# A Minibinder Against a Chagasin Domain Protein

A methionine, with its flexible, sulfur-bearing side chain, lies where a short loop meets a strand in the target, a proteinase inhibitor I42 chagasin domain-containing protein from Alphaproteobacteria. Its prospective partner is a helical minibinder of 67 residues.

Target sequence: MRAWFVALALICAGPMAMAQTTPLAAPSPEGAIRVAASQDGEMVHAPVGSAIALELQATASTGTSWSVAQKPDNLGEPTQLSGPTSQNAGGRPLLGAPRWQVFVFDVSAAGGGPLVLEKKGRDGAVVETFTINVMAH

Starting binder: SVFDAMLDFARQLEDPELRREAERLARELEREYRRAGGRPADEERAIETFHREMNRLYREHRRRAAQ

Folding the sequences together gives this model.
Amino acid sequence: MRAWFVALALICAGPMAMAQTTPLAAPSPEGAIRVAASQDGEMVHAPVGSAIALELQATASTGTSWSVAQKPDNLGEPTQLSGPTSQNAGGRPLLGAPRWQVFVFDVSAAGGGPLVLEKKGRDGAVVETFTINVMAH
Amino acid sequence: SVFDAMLDFARQLEDPELRREAERLARELEREYRRAGGRPADEERAIETFHREMNRLYREHRRRAAQ
Repeated sequence: MRAWFVALALICAGPMAMAQTTPLAAPSPEGAIRVAASQDGEMVHAPVGSAIALELQATASTGTSWSVAQKPDNLGEPTQLSGPTSQNAGGRPLLGAPRWQVFVFDVSAAGGGPLVLEKKGRDGAVVETFTINVMAH
Repeated sequence: SVFDAMLDFARQLEDPELRREAERLARELEREYRRAGGRPADEERAIETFHREMNRLYREHRRRAAQ
């Protein structure tokens, strides 16, 4: 079972200001249909003309990164965006923490199919996969 | 039509049981849409239902595969 929403549970809502790490949102474009890593295996509906933003995480210090393994024809080639997933109390990124790796696809036509990404390590071995099933109309 | 898109989506699914369930869902939603009057709000409701129910079917499929 994936521990999705663990990061959401770390969003501080309490009155206590302890030594804090603050989660940062993925740097996805405004208006994009945001897809979280917890939605692995799900269908995503997107209108033609919209954009889908896959909000994935990778840790560069371990040599891991995501890449597209399979893309339906109705999606454009992705734009990638990156950014820190957290900051310390001084407003600086946490050393060694995962970074966002956001893939943004324009939805150029009706259609769909599986969109598959692979996280590969330094040796090229696939250590994780992420799949959504796109439906666009 | 949106129901054609649902059927096309369902038919691309690799798992035969999931494919059959998704096709059945799409056809049932089209019938309900027509019965309700075929208005834009009925179409939106069908899309929302397909999204929710497909994701329920995916979760069930993953759970069974993990057993």

Every structure and binding call here comes from prediction, not measurement. Each step makes one swap in the binder and compares the result with the reference, meaning the best design so far. The first reference is the starting binder, which has no reliable placement on the target.

## 1. R59H

With R59H, the binder likely ranks below the reference. The swap replaces a long, positively charged side chain on helix 3 with a shorter, mostly neutral ring. Neither version docks convincingly, so contacts cannot explain the decline, and Arg59 stays.

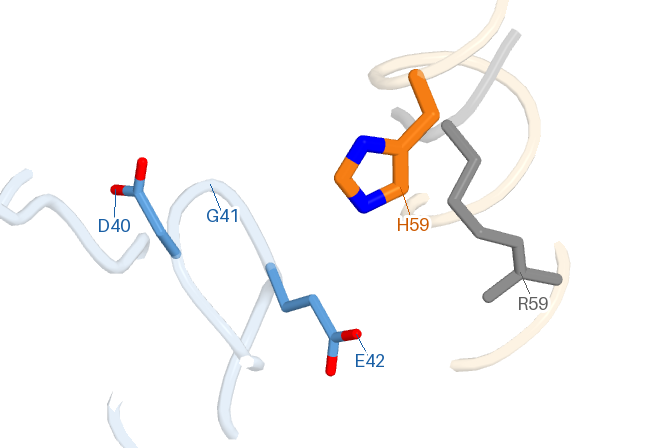
R59H near target Asp40, Gly41 and Glu42, with the old side chain in gray, the new one in orange and target residues in blue. The close-ups each come from a single predicted structure, whose polar contacts are dashed; the text goes by what most predictions agree on, which may be fewer bonds.

## 2. F9E

Relative to the reference, F9E is predicted to weaken the association. An aromatic ring on helix 1 gives way to a carboxylate, which is costly to bury. A loss of hydrophobic packing is plausible, but both poses are too uncertain to show it. Phe9 is kept.

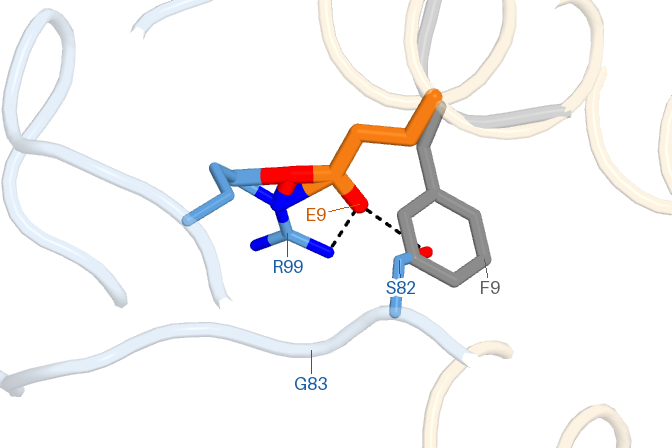
F9E near target Ser82, Gly83 and Arg99, with the old binder laid onto the new pose.

## 3. I47E

For binding to this target, I47E is computed to be unfavorable. It puts a negative charge in place of a branched hydrocarbon on helix 3. The binder still has no settled position from which to read a cause, and Ile47 remains.

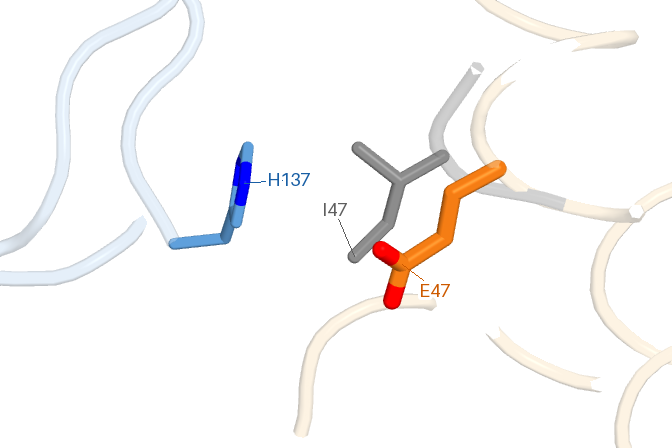
I47E near target His137, with the old binder superposed on the new pose.

## 4. Y58I

The binder with Y58I is expected to outbind the reference. A credible pose now appears, in which Ile58 on helix 3 grazes target Gly41 and Met43. So light a contact suggests that the gain owes more to removing the bulky tyrosine than to anything isoleucine adds. This variant becomes the reference.

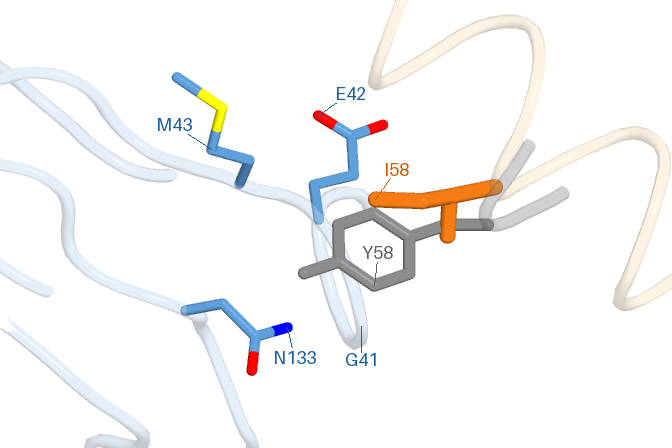
Y58I beside target Gly41, Glu42, Met43 and Asn133.

## 5. F9P

It seems that F9P, placed in the reference, is highly unfavorable to predicted binding. Binder Phe9 rests against target Met43, Asn133 and Met135, whereas the proline variant cannot be placed reliably. Proline removes the aromatic surface and lacks the backbone NH that a helix needs, so both packing and helix 1 may suffer. The swap is dropped.

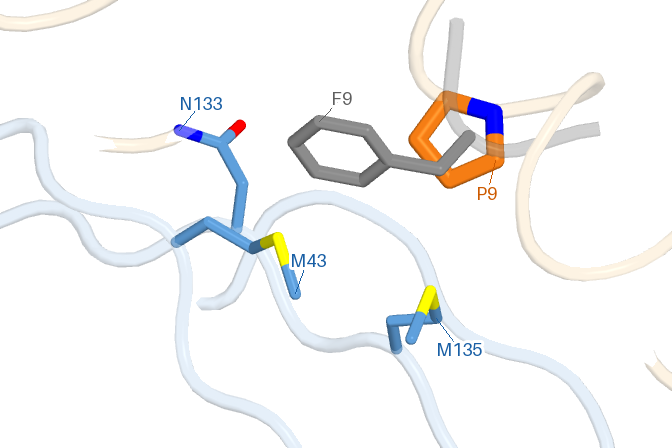
F9P near target Met43, Asn133 and Met135, with the variant laid onto the earlier design's pose.

## 6. H51Q

Versus the reference, the H51Q variant is predicted to be much the stronger binder. On helix 3, His51 lies against target Met43 and hydrogen bonds to its backbone. Gln51 keeps the packing but bonds instead to the backbone of target His45, farther along the strand. Its flexible amide probably meets that strand with better geometry than the rigid ring allows. H51Q is carried forward alongside Y58I.

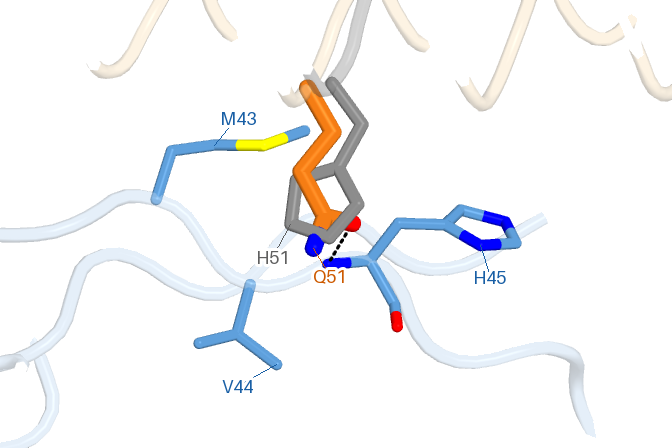
H51Q against target Met43, Val44 and His45.

## 7. I58L

With I58L, the binder likely ranks above the reference. Where Ile58 only brushes target Gly41 and Met43, Leu58 settles against Glu42 and Met43. Elsewhere, binder Ile47 gains packing with target Met135 and His137, and binder Glu48 gains a hydrogen bond to target His45, while binder Arg62 loses its bond to the backbone of target Asp40.

Moving the side chain's branch one carbon outward may let the whole of helix 3 sit better. Leu58 enters the reference.

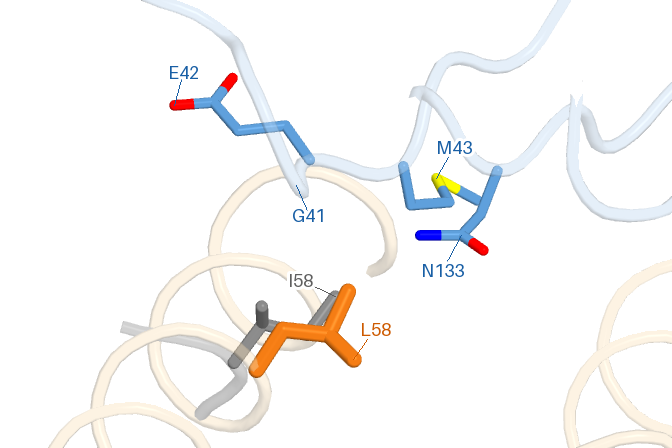
I58L beside target Gly41, Glu42, Met43 and Asn133.

## 8. I47M

Relative to the reference, I47M weakens the modelled association. Binder Ile47 fits against target His45, Met135 and His137. Methionine no longer contacts His137, and the hydrogen bond from binder Glu48 to target His45 disappears. A compact, branched side chain appears to suit this spot better than a flexible, linear one, and Ile47 stays.

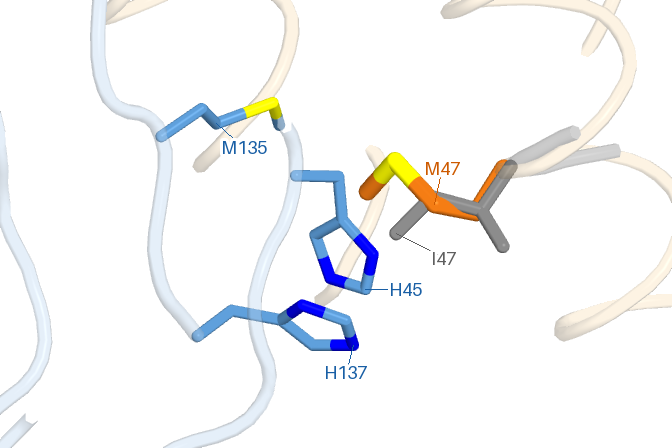
I47M among target His45, Met135 and His137.

## 9. F9Y

Against this target, F9Y has essentially no effect on predicted binding. Tyr9 keeps the ring against target Met43 and Met135 but gives up Asn133, and binder Arg62 no longer leans on target Gly41. The contact between ring and methionines therefore seems to be the part that counts. With no clear gain, the reference retains Phe9.

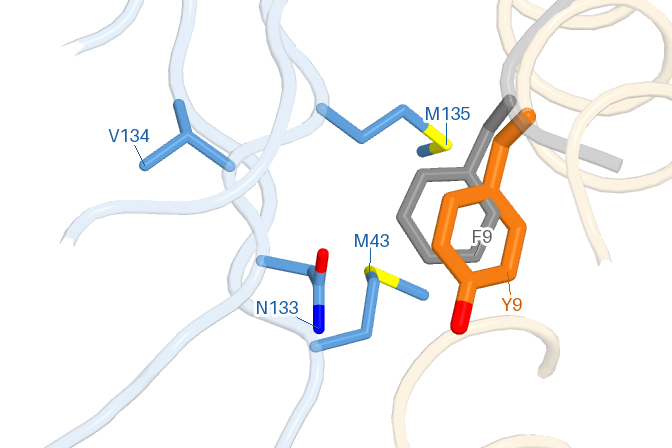
F9Y against target Met43, Asn133, Val134 and Met135.

## 10. I47N

The binder with I47N is expected to underperform the reference by a wide margin. Asn47 touches and hydrogen bonds to target His45 but loses isoleucine's contacts with Met135 and His137. His45 also loses its bond to binder Glu48 and its packing with binder Gln51. The new polar contact apparently cannot repay these losses, and the swap is discarded.

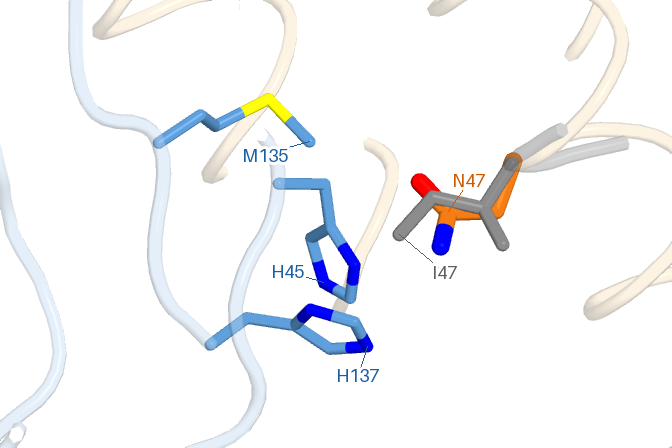
I47N near target His45, Met135 and His137.

## 11. I47Y

It seems that I47Y, placed in the reference, is strongly unfavorable to modelled binding. Tyrosine meets target His45, Met135 and His137 just as isoleucine does, so its own contacts do not explain the fall. However, binder Glu48 loses its bond to target His45, and binder Arg62 its packing with target Gly41, hinting that the large ring displaces helix 3. Ile47 is retained.

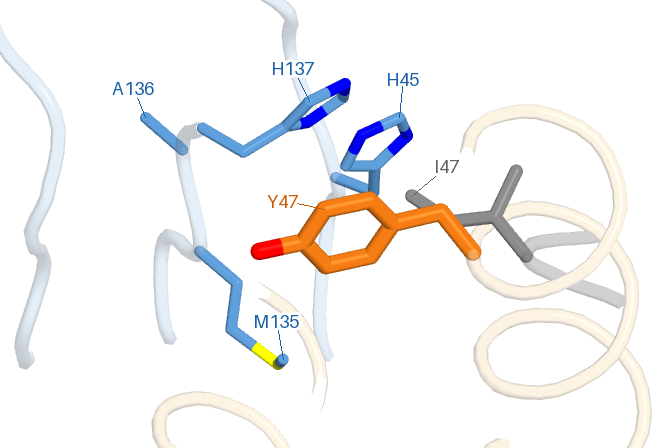
I47Y among target His45, Met135, Ala136 and His137.

## 12. F50I

Versus the reference, the F50I variant is predicted to be far the weaker binder. Phe50 on helix 3 presses against target Met43 and Met135, and with isoleucine the pose becomes uncertain. Aromatic rings pair well with the polarizable sulfur of methionine, and a smaller aliphatic group probably cannot cover the same surface. Phe50 stays.

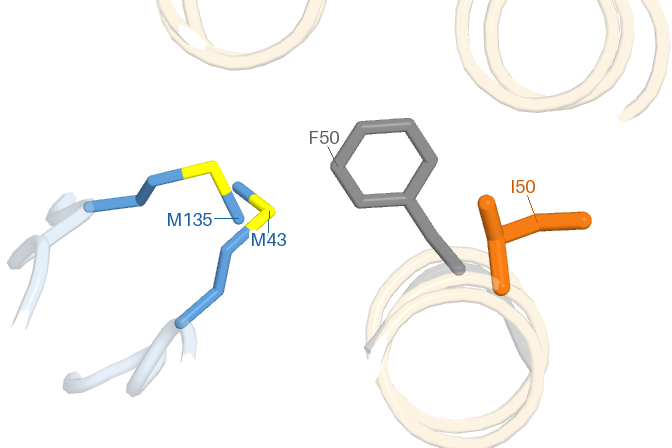
F50I near target Met43 and Met135.

## 13. N55H

With N55H, the binder likely ranks far below the reference. Asn55 on helix 3 lies against target Glu42 and hydrogen bonds to the backbone of Met43, while the histidine variant has no dependable pose. Histidine can also form hydrogen bonds, but its ring may be too large to present them here. Asn55 is kept.

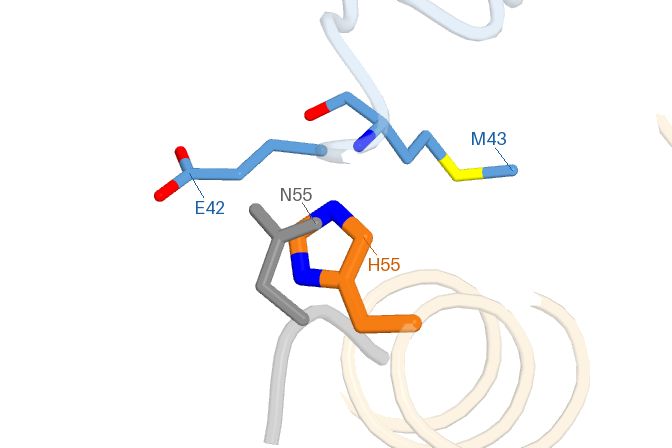
N55H near target Glu42 and Met43.

## 14. A5M

Relative to the reference, A5M greatly weakens the computed association. Ala5 on helix 1 only skims target Met135, Ala136 and His137. Met5 packs against them, and binder Arg59 gains a salt bridge with target Glu42. Yet binder Phe9 and Ile47 both lose target Met135, and binder Glu48 loses its bond to target His45. The added bulk seems to pry established contacts apart, and Ala5 remains.

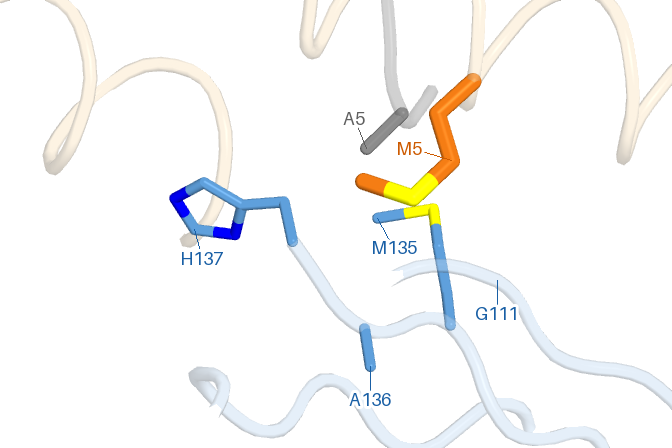
A5M beside target Gly111, Met135, Ala136 and His137.

## 15. A5N

For binding to this target, A5N is computed to be very unfavorable. Asn5 turns alanine's glancing contact into a hydrogen bond with the backbone of target Ala136. Meanwhile binder Ile47 parts from target Met135, and target His45 loses its bond to binder Glu48 and its packing with binder Gln51. As with methionine, the trouble is probably size. The reference is unchanged.

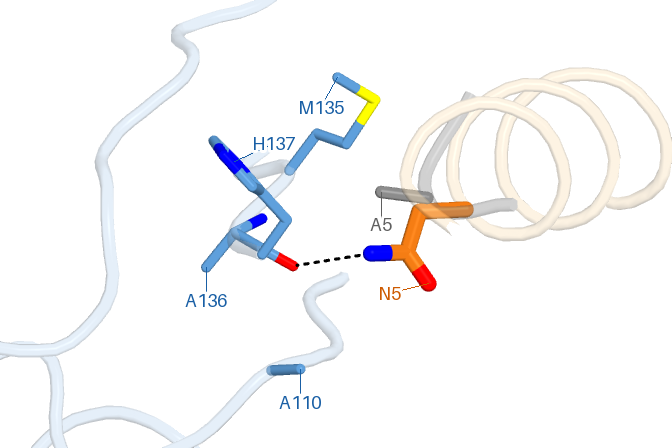
A5N beside target Ala110, Met135, Ala136 and His137.

## 16. Q51M

The binder with Q51M is expected to underperform the reference. In the current pose, Gln51 runs along target Met43, Val44 and His45 and bonds to the His45 backbone. Met51 has similar reach but lacks that bond and the Val44 contact. Binder Ile47 also loses target Met135 and His137, and binder Glu48 its bond to His45. The amide likely helps align the helix with the strand, and Gln51 stays.

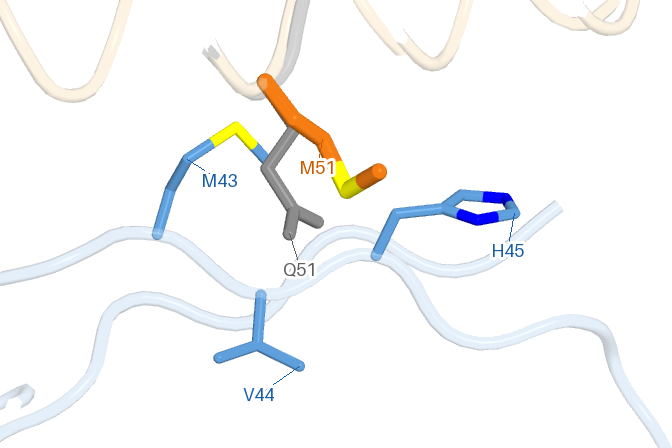
Q51M near target Met43, Val44 and His45.

## 17. N55W

It seems that N55W, placed in the reference, is severely unfavorable to predicted binding. Asn55 packs with target Glu42 and bonds to the Met43 backbone, but with tryptophan no trustworthy pose remains. Together with the histidine result, this suggests that a ring does not fit so close to the target's main chain. The swap is not kept.

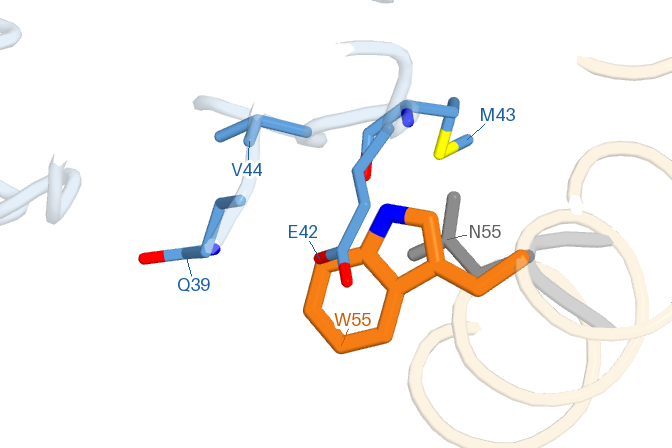
N55W near target Gln39, Glu42, Met43 and Val44, with the variant superposed on the earlier design's pose.

## The resulting design and its site

The best design is the reference established in step 7. It differs from the start by H51Q+Y58L, is predicted to bind far better, and has a confidently modelled interface.

Final binder: SVFDAMLDFARQLEDPELRREAERLARELEREYRRAGGRPADEERAIETFQREMNRLLREHRRRAAQ

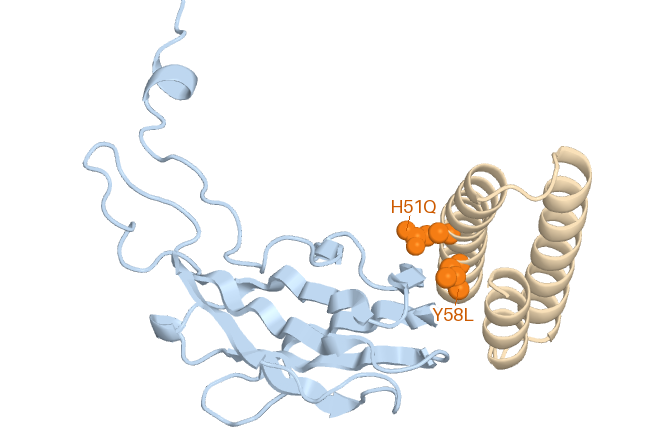
The whole final complex, with the target in pale blue, the binder in pale orange and the side chains changed by H51Q+Y58L as orange spheres.

The predictions favor a binder that covers target Met43 and Met135 with aromatic rings: phenylalanine at binder position 50, and phenylalanine or tyrosine at 9. Aliphatic side chains flank them, with isoleucine at 47 against target His45, Met135 and His137, and leucine at 58 against target Glu42 and Met43. Binder Val2, Met6, Met54 and Arg62 also make contact, though no swap tests them.

Along the target's strand, the predictions favor amides that reach the backbone, with binder Gln51 bonding to His45 and binder Asn55 to Met43. The bond from binder Glu48 to target His45 vanishes in many poorer variants and may mark a well-seated helix, although its own contribution is never isolated.

The changes to avoid, by the same predictions, are proline or a negative charge at 9, a smaller aliphatic group at 50, rings at 55, and polar, linear or bulky replacements at 47. Position 5 is best left as small as alanine, because the contacts a larger side chain adds there come at the expense of those around target Met135 and His45.